Client: The target is a bacterial protein, a probable nicotinate-nucleotide adenylyltransferase: MRIGILGGTFNPIHNGHLLIAEAAKRFCSLEKVVFIPCFMPPHKDTCDKDSPEIRYAMTNLAIAEYPDFMVSPIEIERKGKSYSRDTIQEIKIRYGAGVNIYFIAGTDTVAEINTWKDIDELLSLCRFIGINRPGYPSNIPEEYKEKIDVVEIAGMNISSSEIRRKIACGESIHGLVPECVEKYIYEYKLYQ

My starting minibinder is: QLTPKERLFYDSAFERAKRQHKHKGPSPSSAEEFEELKEEADELMEEGDYKEAVRLISDYLLQ

Consultant: Every structure and binding outcome here is computed, not measured.

Client: Would a mutant with the binder swaps F9M, K24R and S58F bind better or worse than the start?

Consultant: Far better, by prediction, so it becomes the template for further swaps. In the binder's third helix, S58 touches only target P73, whereas F58 spreads over V34, M70, V71, S72 and Y95. In the first helix, M9 keeps F9's contacts with target E53, Y56 and I76 but loses P73, and position 24 makes no steady contact either way. Covering a largely hydrophobic patch with a ring plausibly helps, though the swaps share the credit.

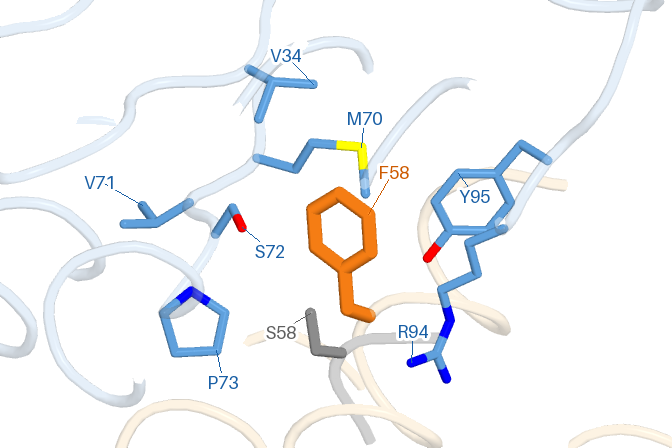
S58F beside target V34, M70 and Y95, with the old side chain gray, the new one orange and target residues blue. Each close-up shows one of several predicted models, with close polar atoms joined by dashes; the discussion ignores those that don't recur across predictions.

Client: Do L2P, R19K, Q20H and L61Q leave affinity intact?

Consultant: Predicted affinity actually increases, and this mutant becomes the template. In the third helix, Q61 keeps a backbone hydrogen bond to target K32 and adds contact with M70. In the first, K19 rests on target A64 as arginine does, while H20 gives up glutamine's hydrogen bond to P67 and only grazes that residue and K32. Binder position 2, in a loop, has no lasting contact. No single swap clearly explains the gain.

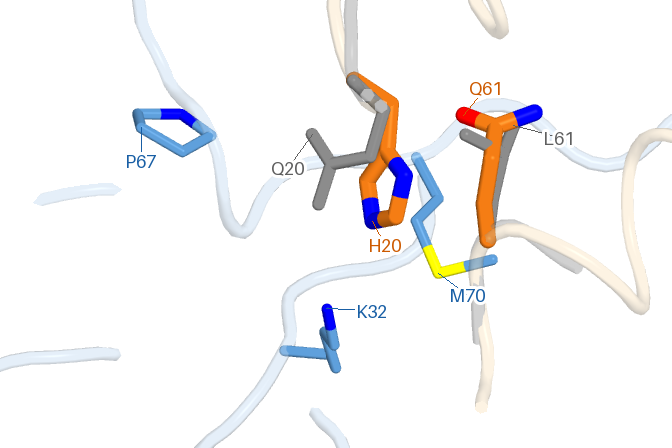
L61Q and Q20H with target K32, P67 and M70.

Client: Is K5Y a gain-of-affinity swap?

Consultant: No, it sharply reduces predicted affinity. K5, early in the first helix, lies against target E53; tyrosine touches S51 and I54 as well, while binder R16 loses target N60. Lysine's positive charge may suit this acidic spot better than extra surface does.

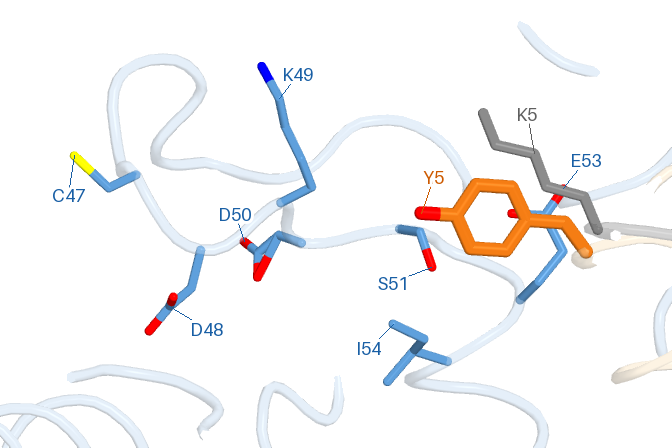
K5Y with target S51, E53 and I54.

Client: Would K5V, S12T, V54A and L62Y together bind better or worse than the template?

Consultant: Far worse, in the models, with no reliable placement on the target. In the template, K5 meets target E53, S12 meets Y56 and A57, V54 meets P73, and L62 meets M70 and Y95. Contacts on both binding helices change at once, so the cause stays open.

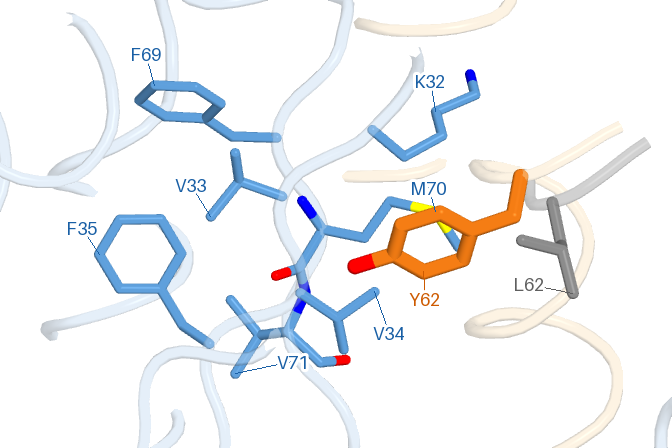
L62Y laid onto the template's pose, near target K32, V34 and M70.

Client: Does affinity survive D59Q?

Consultant: No, computed affinity drops steeply. D59, in the third helix, rests against target Y95 and hydrogen-bonds to it; glutamine loses both contacts and merely brushes R94. A short, negatively charged acceptor seems well matched to a tyrosine next to an arginine.

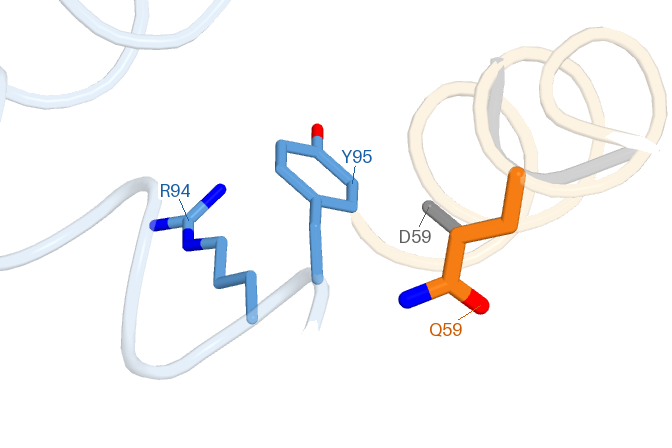
D59Q with target R94 and Y95.

Client: Does K51E bring a gain in affinity?

Consultant: No, predicted affinity is about unchanged, so the template keeps K51. Both side chains reach from the third helix to target E77. Glutamate adds a salt bridge to target K79 but sits near E77's like charge, and the effects may cancel.

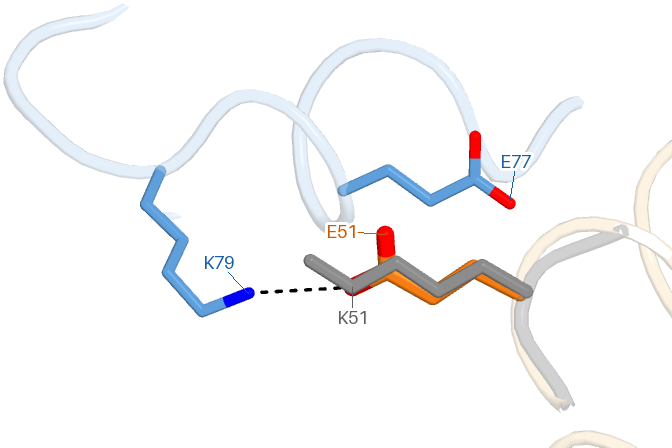
K51E with target E77 and K79.

Client: Would L62I bind better or worse?

Consultant: Worse than the template, by prediction. At the end of the third helix, either residue touches target M70 and Y95, so the contacts don't explain it. Isoleucine branches close to the backbone and may fit a helix less comfortably.

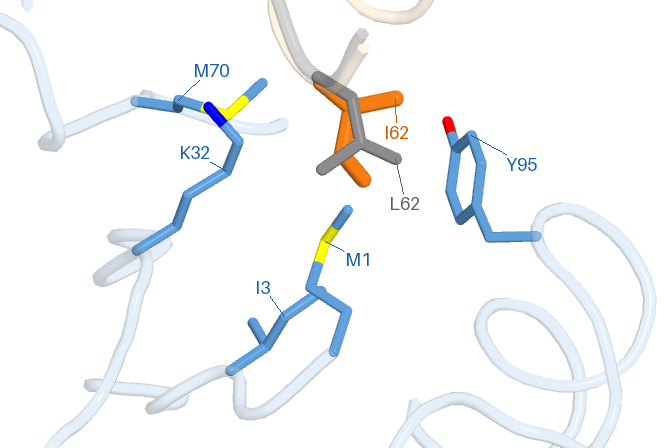
L62I with target M1, M70 and Y95.

Client: Is affinity preserved with K5V, A13I and D59G?

Consultant: No, modelled affinity falls a long way, and no dependable binding position emerges. The swaps remove the lysine beside target E53, enlarge the alanine against Y56 and delete the side chain that hydrogen-bonds to Y95. Any of these could contribute.

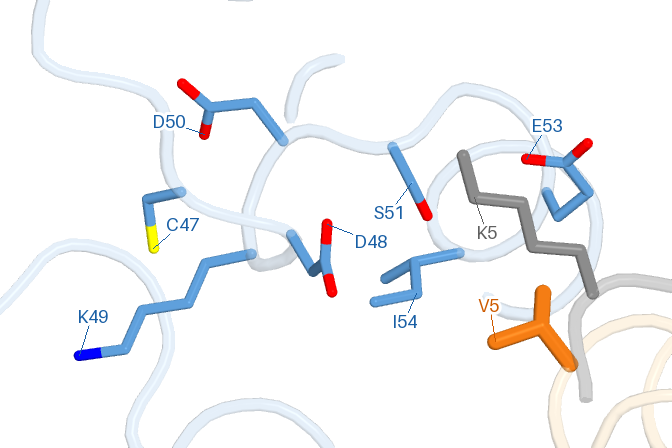
K5V with target D48, S51 and E53.

Client: Do R16Y, R55I and Q61I improve affinity?

Consultant: No, they greatly reduce predicted affinity and leave the docking uncertain. In the template, R16 reaches from the first helix to hydrogen-bond with the target backbone at I63, Y66 and F69. R55 forms a salt bridge with target E77, and Q61 touches K32 and M70. Isoleucine cannot make that bridge, but the swaps' effects can't be separated.

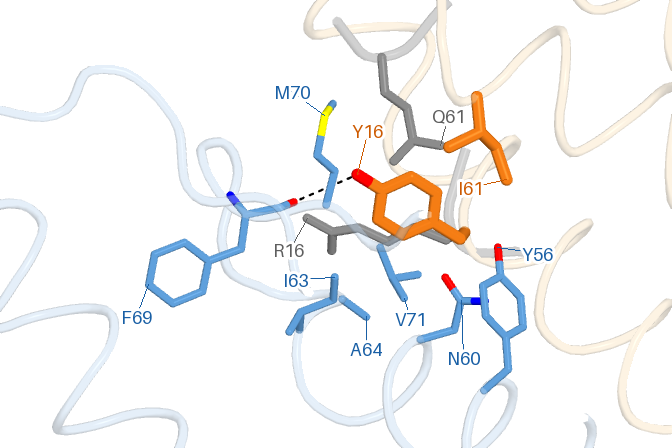
R16Y and Q61I with target N60, I63, F69 and M70.

Client: How would L8N, M9Q, R16Y and D59T compare with the template?

Consultant: Far worse, as computed, and the binder sits differently. N8 loses leucine's hold on target E53, I54 and A57. Q9 moves to target M70 and V71, Y16 occupies M9's former patch around Y56 and I76, and T59 trades Y95 for Y188. Making positions 8 and 9 polar may weaken the anchoring of the first helix.

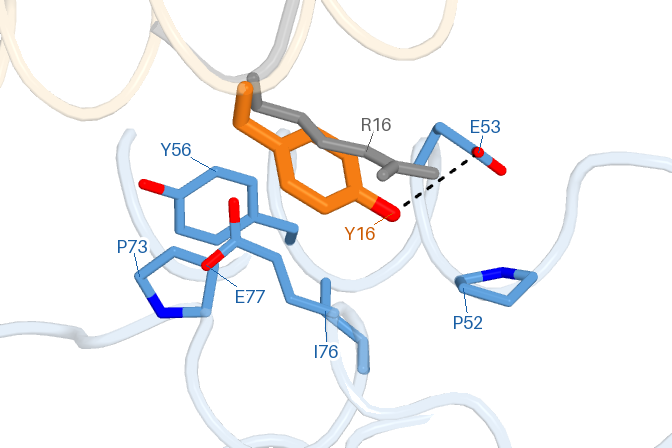
R16Y with the template laid onto the mutant's pose, near target E53, Y56, P73 and I76.

Client: Do K19R, D49N and F58S leave affinity intact?

Consultant: No, predicted affinity drops heavily, without a trustworthy bound arrangement. Binder loop residue 49 has no steady contact in the template, and arginine at 19 reaches target A64 in earlier designs. That makes losing the ring over target V34, M70 and Y95 the likeliest cause, though it isn't tested alone.

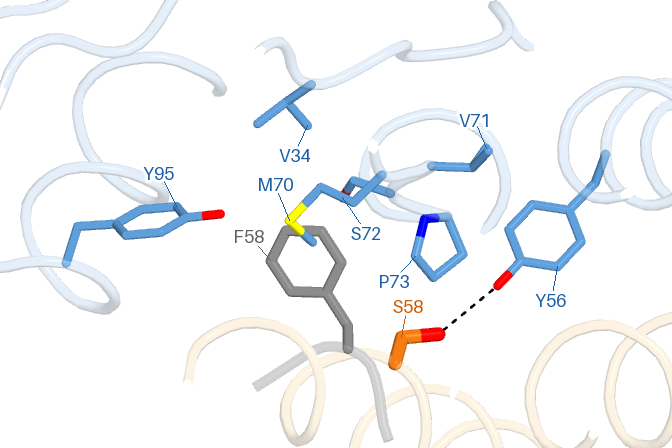
F58S with target V34, M70, P73 and Y95.

Client: Is there an affinity gain from M9L, S12I and H20Q?

Consultant: No, the models show a large loss and no settled position. All lie in the first helix: M9 touches target E53, Y56 and I76, S12 sits against Y56 and A57, and H20 skims K32 and P67. Isoleucine might crowd the space at 12, but that is a guess.

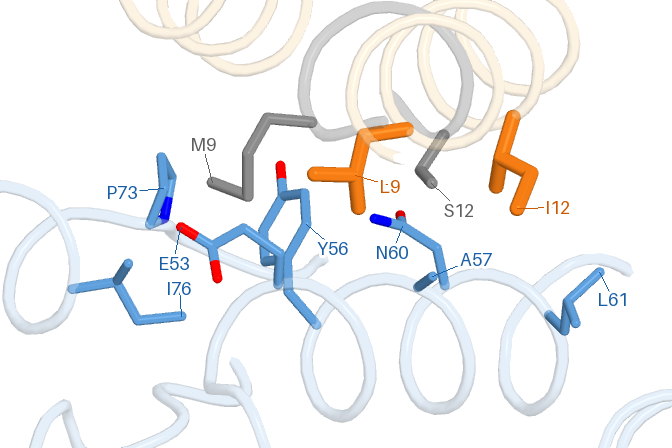
M9L and S12I with target E53, Y56, A57 and I76.

Client: Would A13V bind better or worse than the template?

Consultant: Far worse, by prediction. Valine still touches target Y56, but binder S12 leaves that ring and hydrogen-bonds to target N60, and binder F58 loses target Y95. The added bulk probably nudges the binder out of its close fit.

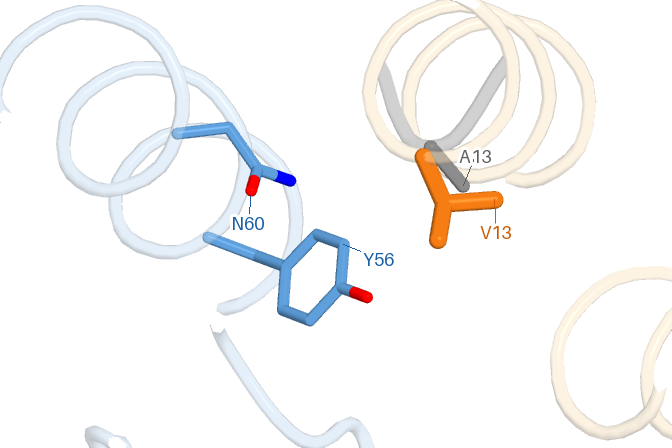
A13V with target Y56 and N60.

Client: Does affinity hold up with L8F?

Consultant: No, expected affinity drops sharply. Leucine nestles against target E53, I54 and A57; phenylalanine keeps only A57 and reaches toward Y184. Binder S12 also loses target Y56, and binder Q61 its hydrogen bond to K32. The ring seems too large for leucine's niche.

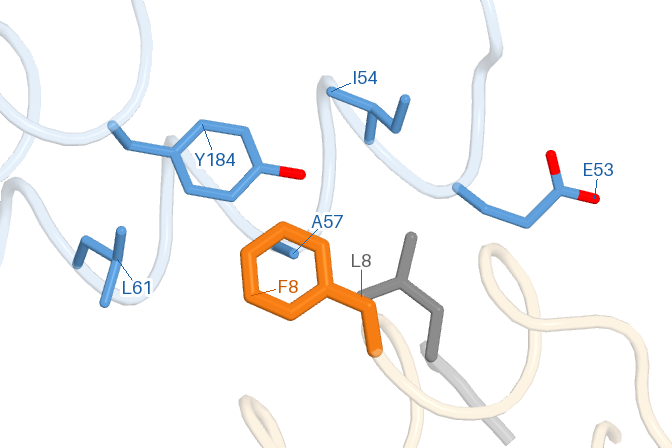
L8F with target E53, I54, A57 and Y184.

Client: Do S12A, R55H and F58S raise affinity?

Consultant: No, they lower predicted affinity greatly, with no convincing docking. Position 12 loses its hydroxyl beside target Y56 and A57, 55 loses the arginine bridging to E77, and 58 loses its ring. This again fits an important role for F58 without isolating it.

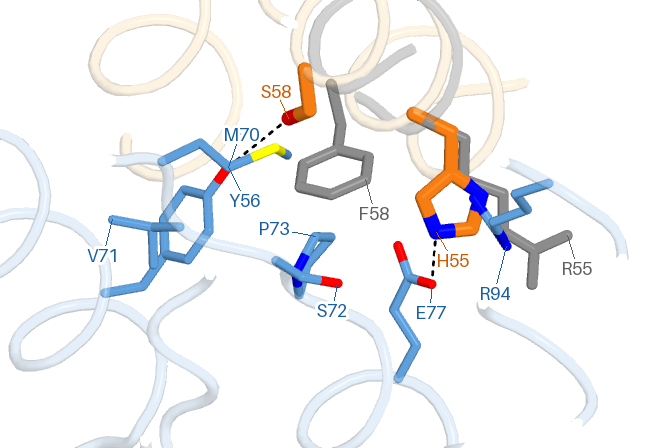
F58S and R55H with target M70, P73, E77 and R94.

Client: Would R16A bind better or worse than the template?

Consultant: Better, by prediction, and it becomes the template. Alanine keeps contact with target N60 but gives up arginine's hydrogen bonds to the backbone of I63, Y66 and F69. Binder H20, one helical turn along, now bonds to the Y66 and F69 backbone and rests on P67. Some contacts lapse, including binder S12 with target Y56. Removing the long side chain apparently lets histidine settle in, which bulky tyrosine at 16 might not allow.

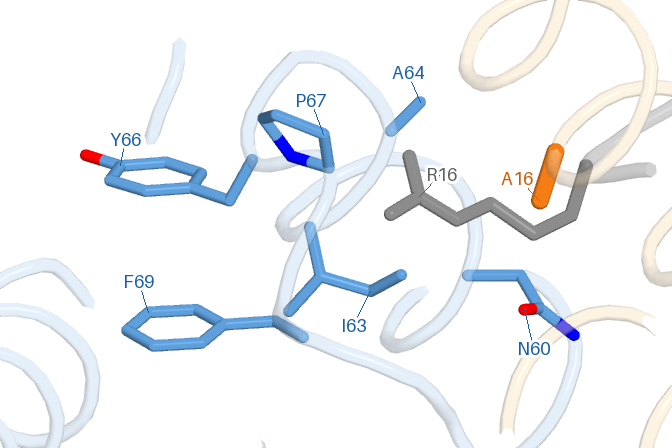
R16A with target N60, I63, Y66 and F69.

Client: Which design is best overall?

Consultant: The R16A mutant, which also carries L2P, F9M, R19K, Q20H, K24R, S58F and L61Q. It has a confidently modelled interface and is predicted to bind far better than the start.

Its sequence is: QPTPKERLMYDSAFEAAKKHHKHRGPSPSSAEEFEELKEEADELMEEGDYKEAVRLIFDYQLQ

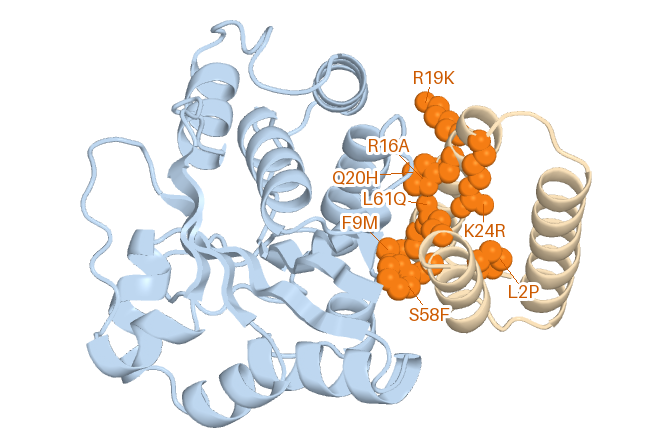
The final complex, with the target pale blue, the binder pale orange and side chains that differ from the start as orange spheres.

Client: What does this target want from a binder?

Consultant: The predictions favor two closely fitted helices. The first needs nonring hydrophobic residues, L8 and M9, against target E53, I54, Y56, A57 and I76, with K5 beside E53. Small residues suit binder positions 12, 13 and 16, leaving H20 to bond with the target backbone at Y66 and F69.

On the third helix, they favor aromatic F58 and leucine at 62 over the target's M70 and Y95 patch, D59 hydrogen-bonding to Y95, and R55 pairing with E77. Binder position 51 accepts either charge. The evidence for positions 9, 12, 20, 55 and 58 comes from contacts and combined swaps, so it is less direct.

Avoid tyrosine at binder position 5, phenylalanine at 8, added bulk at 13, glutamine at 59, isoleucine at 62 and, probably, losing the ring at 58.